A lysine on a loop of the target, a bacterial mRNA interferase, offers an antibody both a charged tip to pair with and a long hydrocarbon stem to lean on. Nearby lie hydrophobic side chains and a pair of arginines on a helix.

The target sequence: MKQPEKIKQFDVWIADLNPPNGTEPGKVRPVVVIQTDLLNGFHPSTLICPISTNVFTKAEILRVNLGKNEAGLKVKSAILVDQVRAIDNRRLVKRLGVLSKTSKSKLMKNLKTILDLEY

The starting antibody Fv: VH: EVQLVQSGAEVKKPGESLKISCKGSGYTSTKPKIGWVRQMPGKGLEWMGIIFPLLNDIRYSPSFQGQVTISADKSITTAYLQWSSLKASDTAMYYCARIDLKSIPGAYDLWGQGTLVTVSS VL: DIVMTQTPLSSPVTLGQPASISCRSSQSLDEGNYFIFLSWLQQRPGQPPRLLIYEASNRFSGVPDRFSGSGAGTDFTLKISRVEAEDVGVYYCMQGTDYPYTFGGGTKVEIK

Antibody residues carry HC or LC for the heavy or light chain, and residues without a prefix belong to the target. Numbering is sequential along each chain and follows no antibody scheme. Every verdict on binding comes from a computed assessment of the interface, and the structures too are modelled rather than measured.

At the start, that lysine, K27, meets LC N33, LC T97 and LC D98. The aromatic residues of CDR-L1 cover I14, V28, P30 and L73, while the heavy chain reaches D16, P19, R90, R91 and V93. Each candidate is built on the best design so far, the incumbent, and compared with it.

What happens with HC K102R, at a CDR-H3 lysine that rests against V93?

Prediction: The candidate ranks about level, and the incumbent stays. Arginine keeps both the positive charge and the V93 contact, which probably explains the tie.

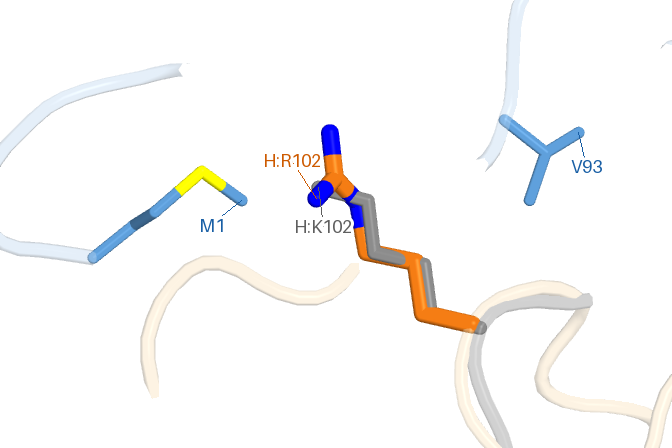
HC K102R is shown near M1 and V93, with the old side chain gray, the new one orange and target residues blue. The close-ups each come from a single predicted structure, whose polar contacts are dashed; some don't hold up in repeat predictions, and the text doesn't count them.

HC K33 in CDR-H1 forms a salt bridge with D16, and HC R59 in CDR-H2 lies against P19. LC Y34 in CDR-L1 contacts I14, P30 and L73 and hydrogen-bonds to the K74 backbone. What follows from HC K33E, HC R59N and LC Y34F together?

Prediction: Binding is expected to be far worse, and no reliable pose emerges. Glutamate may repel D16, and phenylalanine lacks the hydrogen-bonding hydroxyl, but the mutations cannot be judged separately.

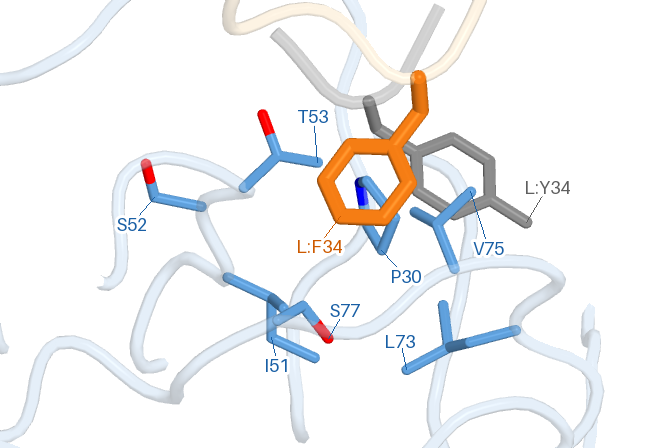
LC Y34F is shown among P30, T53, L73 and V75.

LC D30, in CDR-L1, only grazes T53. How does LC D30G fare?

Prediction: It ranks lower and cannot be placed with confidence. So faint a contact does not explain the loss, though glycine may loosen the loop in this design.

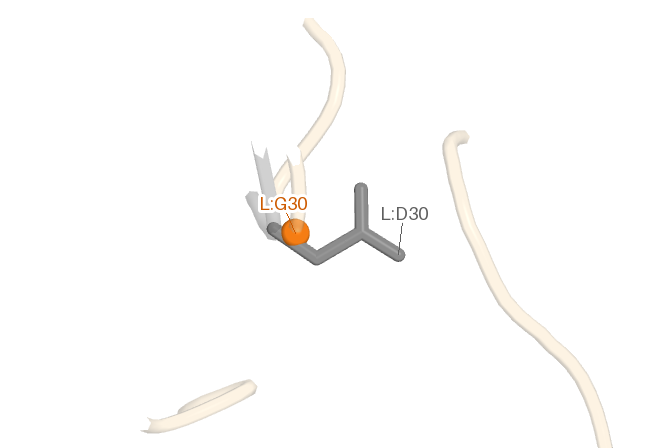
LC D30G is shown with no target residue close enough to draw.

What about LC Y34H alone, exchanging the ring that lies on I14, P30 and L73 and bonds to the K74 backbone?

Prediction: This candidate is predicted to bind far worse, with an uncertain pose. Histidine is smaller and more polar, so it probably neither covers the hydrophobic patch nor reaches the backbone as tyrosine does.

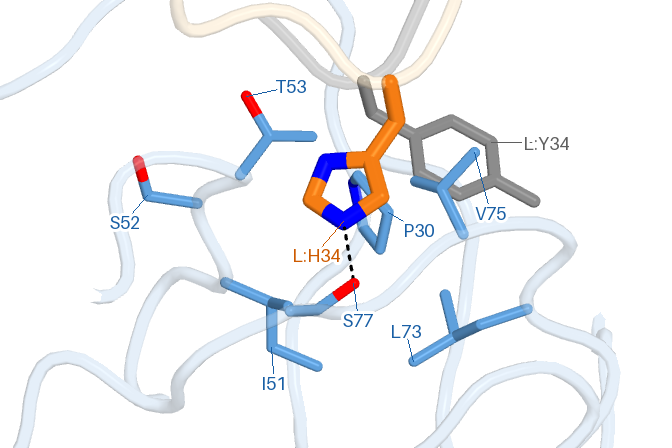
LC Y34H is shown with P30, T53, L73 and V75.

LC N33 hydrogen-bonds to K27 and T53, LC Y34 covers its patch, and LC D98 in CDR-L3 pairs with the charge of K27. Where do LC N33D, LC Y34E and LC D98A leave the design?

Prediction: It ranks far lower, without a dependable pose. A charge on the hydrophobic patch is a plausible cause, although the partners of K27 change as well.

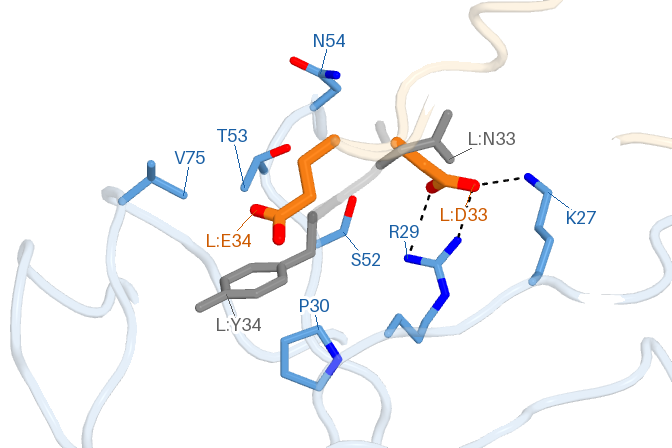
LC Y34E and LC N33D are shown near K27, P30, T53 and V75.

In CDR-H2, HC L54 lies against R90 and bonds to it through the backbone, while HC D57 brushes N18 and P19. LC E31 in CDR-L1 hardly reaches T53. What do HC L54D, HC D57E and LC E31D do?

Prediction: The candidate ranks higher and becomes the incumbent. HC E57 forms a salt bridge with R91 despite lying near D16, HC D54 keeps the backbone bond, and LC D31 hydrogen-bonds to N54. Elsewhere, HC K31 gains the R90 backbone and V93, HC L55 gains D88, and LC N33 loses its hydrogen bond to K27. Glutamate's longer reach toward R91 may help, but no mutation is isolated here.

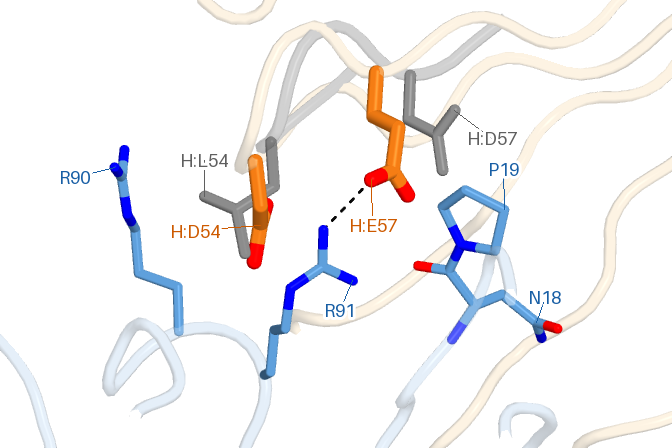
HC D57E and HC L54D are shown with N18, P19, R90 and R91.

Suppose HC K102E reverses the charge of the lysine beside V93. Does the ranking move?

Prediction: It is essentially unchanged, so the lysine stays. Glutamate still touches V93 and adds a backbone hydrogen bond to K94, while some packing elsewhere is lost, including HC L55 on D88. The V93 contact seems indifferent to charge.

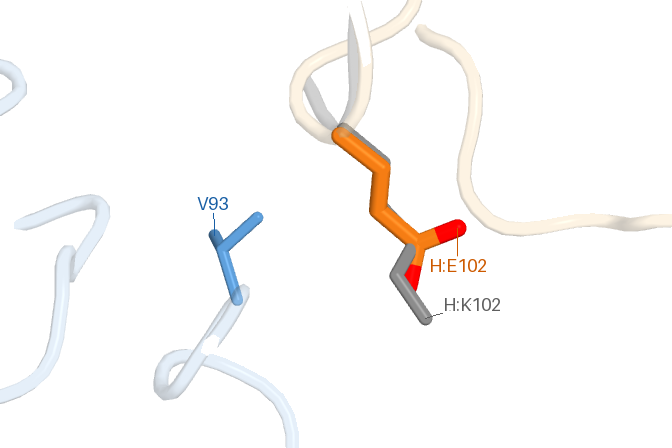
HC K102E is shown beside V93.

LC N33 now touches K27 and bonds to T53, LC Y34 extends its contacts to V75, and LC Y101 in CDR-L3 skims N18. What comes of LC N33S, LC Y34K and LC Y101H?

Prediction: Modelled binding is far worse, and the pose is unresolved. Lysine is probably a poor substitute for the flat tyrosine ring, though the other mutations may contribute.

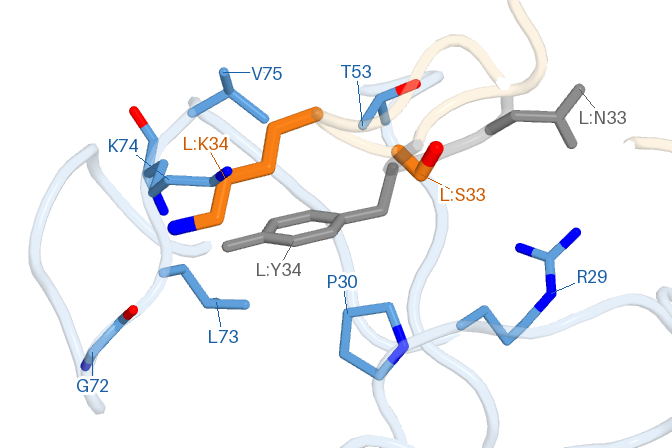
LC Y34K and LC N33S are laid onto the earlier design's pose, near P30, T53, L73 and K74.

HC R59 now makes only slight contact with P19, as LC E55 in CDR-L2 does with K74, and LC D98 bridges to K27. How do HC R59W, LC E55Q and LC D98Y compare?

Prediction: Together they rank lower. The tryptophan settles on P19 and the tyrosine on E24 and K27, while the glutamine finds no lasting partner. The salt bridge disappears, as does the contact of HC K31 with V93. The added packing apparently fails to offset the costs, whose source is unclear.

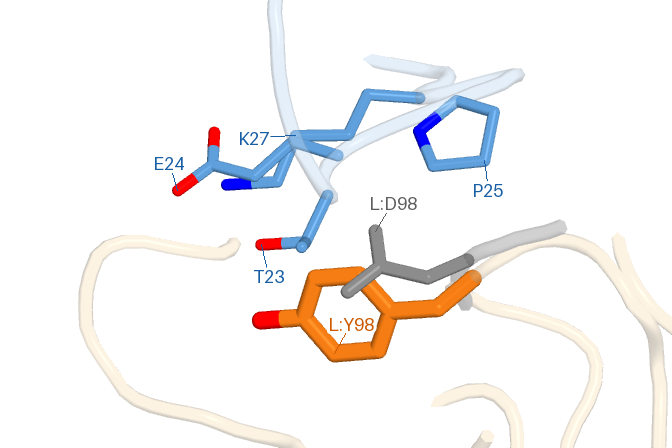
LC D98Y is shown with T23, E24, P25 and K27.

HC P32, in CDR-H1, has no regular contact with the target. What should we expect of HC P32Y?

Prediction: It is predicted to bind better and is carried forward. The tyrosine has no regular contact either, but HC D54 now lies against R90 and HC K102 gains a backbone bond to K94. Meanwhile HC L101 leaves D16, and framework HC K74 approaches the like-charged R90. The benefit looks indirect, perhaps because replacing proline lets the loop settle differently.

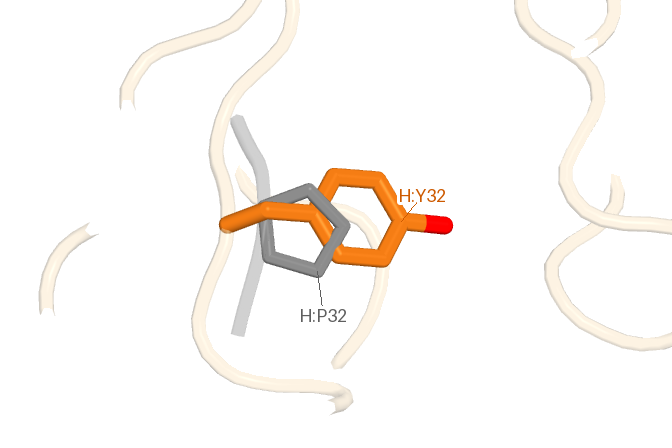
HC P32Y is shown with no target residue in drawing range.

HC K102 holds V93 and K94 near the positive K2, LC F35 in CDR-L1 covers I14 and V28, and LC D98 pairs with K27. What of HC K102N, LC F35Y and LC D98W?

Prediction: The result is roughly a tie, and the incumbent remains. Asparagine keeps the K94 bond but loses V93, tyrosine covers what phenylalanine did, and tryptophan leans on K27. That salt bridge appears replaceable, at least in this combination.

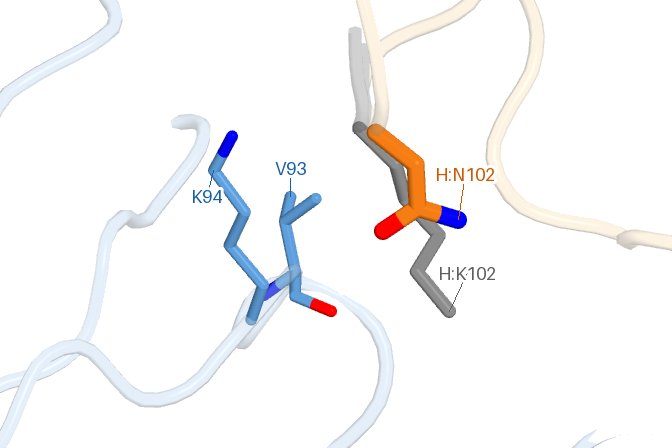
HC K102N is shown with V93 and K94.

HC T28 in CDR-H1 has no steady partner, HC L55 in CDR-H2 nestles against D88, R90 and R91, and LC F37 in CDR-L1 rests on V28. What is the effect of HC T28Q, HC L55Q and LC F37W?

Prediction: The candidate ranks far lower and yields no trustworthy pose. Glutamine may suit the arginine stems less than leucine does, or tryptophan may crowd V28; this combination cannot tell us which.

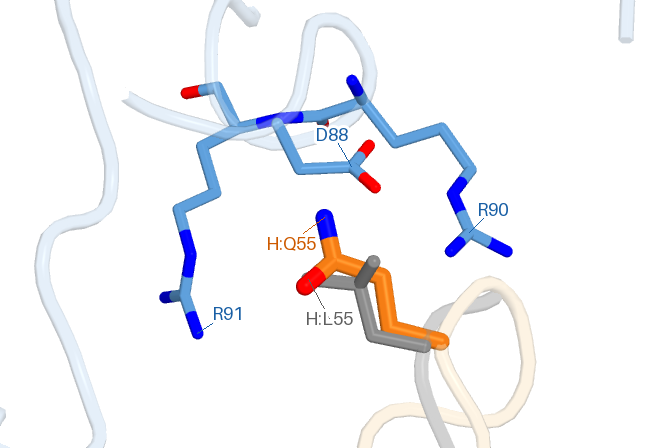
HC L55Q is shown with D88, R90 and R91.

HC D54 holds R90, HC E57 pairs with R91, and LC D31 now just brushes N54. What if HC D54L, HC E57D and LC D31E restore the starting residues?

Prediction: The reversion is predicted to bind worse. Leucine keeps the R90 contacts, but HC D57 scarcely reaches R91, LC E31 has no stable partner, and HC K31 moves its hydrogen bond from the backbone of R90 to that of L92. The lost salt bridge is a likely cause, since aspartate has the same charge on a shorter arm.

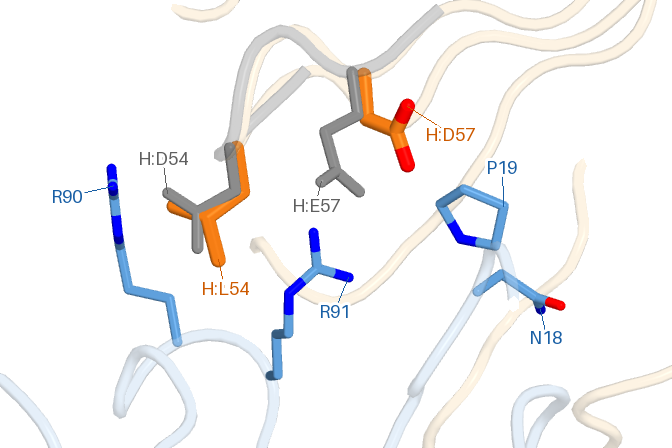
HC E57D and HC D54L are shown with N18, P19, R90 and R91.

HC T30 in CDR-H1 makes no lasting contact, HC K102 lies by K2, V93 and K94, and LC D30 grazes T53. How do HC T30D, HC K102R and LC D30G fare together?

Prediction: This candidate ranks higher, and all three mutations are kept. Arginine retains the V93 and K94 contacts, adding a salt bridge to E5 and a hydrogen bond to the V93 backbone. The other two gain no contacts. Arginine is the tempting explanation, yet alone in the starting design it is neutral, and LC D30G alone ranks lower, so the surrounding sequence seems to matter.

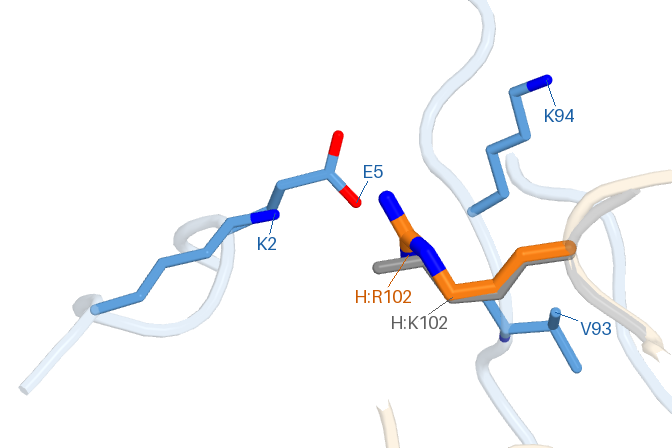
HC K102R is shown with K2, E5, V93 and K94.

With HC D54 on R90, HC R102 bridging to E5 and LC D98 to K27, what follows from HC D54L, HC R102E and LC D98A?

Prediction: The ranking holds about steady, and the incumbent is retained. Leucine preserves the R90 contacts, glutamate keeps V93 and K94, and HC K31 gains a bond to the L92 backbone. The E5 and K27 salt bridges vanish, suggesting that neither is essential.

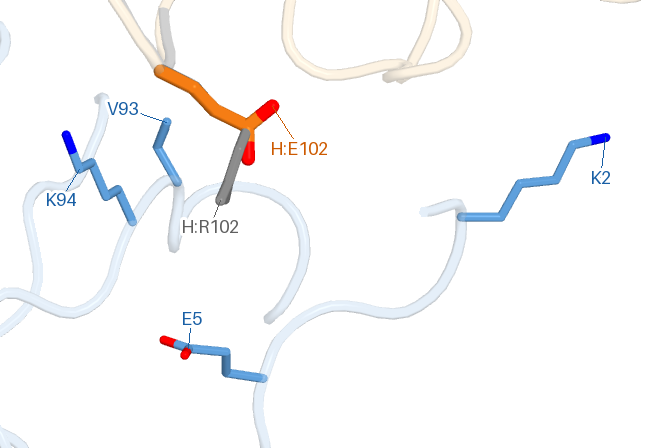
HC R102E is shown with K2, E5, V93 and K94.

HC E57 lies against P19 and pairs with R91, close to the like charge of D16. Which way does HC E57A go?

Prediction: It ranks far lower. Alanine makes no sustained contact, and CDR-H3 loses the HC R102 bond to K94 and the HC P105 contact with V28. Glutamate's hold on R91 and P19 probably outweighs any repulsion from D16 and helps seat the heavy chain.

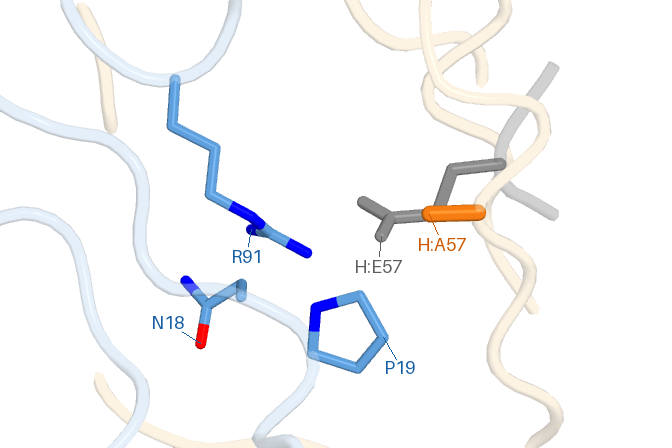
HC E57A is shown with N18, P19 and R91.

HC K31, in CDR-H1, hydrogen-bonds to the R90 backbone and rests on V93. What does HC K31F bring?

Prediction: Binding is computed to be worse. Phenylalanine keeps V93 but loses the hydrogen bond, and HC D54 no longer lies against R90. The position seems to benefit from a donor at the end of a flexible chain.

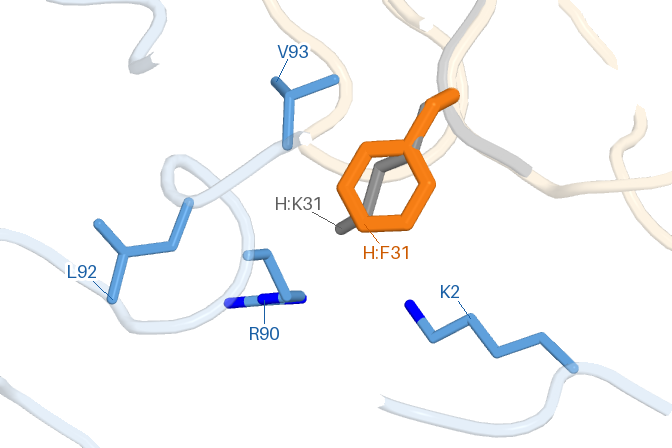
HC K31F is shown with K2, R90, L92 and V93.

The best design overall carries HC T30D, HC P32Y, HC L54D, HC D57E, HC K102R, LC D30G and LC E31D. It is predicted to bind far better than the start, with a confidently modelled interface.

Its sequence: VH: EVQLVQSGAEVKKPGESLKISCKGSGYTSDKYKIGWVRQMPGKGLEWMGIIFPDLNEIRYSPSFQGQVTISADKSITTAYLQWSSLKASDTAMYYCARIDLRSIPGAYDLWGQGTLVTVSS VL: DIVMTQTPLSSPVTLGQPASISCRSSQSLGDGNYFIFLSWLQQRPGQPPRLLIYEASNRFSGVPDRFSGSGAGTDFTLKISRVEAEDVGVYYCMQGTDYPYTFGGGTKVEIK

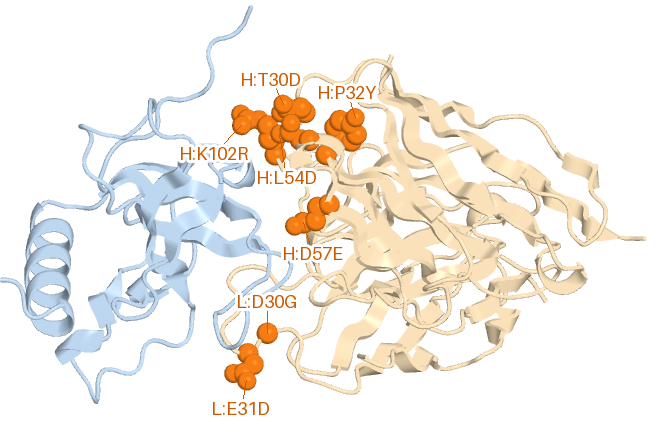
The whole final complex is shown with the target pale blue, the binder pale orange and side chains that differ from the start as orange spheres.

For this target, the predictions most clearly favor a tyrosine at LC 34, covering P30, L73 and V75 while bonding to the K74 backbone, and a glutamate at HC 57, long enough to reach R91. They also prefer lysine to phenylalanine at HC 31 and, apparently indirectly, tyrosine to proline at HC 32. Keeping HC K33 opposite D16, HC L55 against the helix and LC F37 on V28 looks prudent, though that evidence comes only from combined mutations.

There is more freedom at HC 54 and HC 102, whose backbone bonds survive changes of side chain, and at LC 98, despite its salt bridge to K27. What the predictions discourage is putting a smaller polar or charged residue on the hydrophobic patch, shortening the acid that faces R91, and removing the hydrogen-bond donor at HC 31.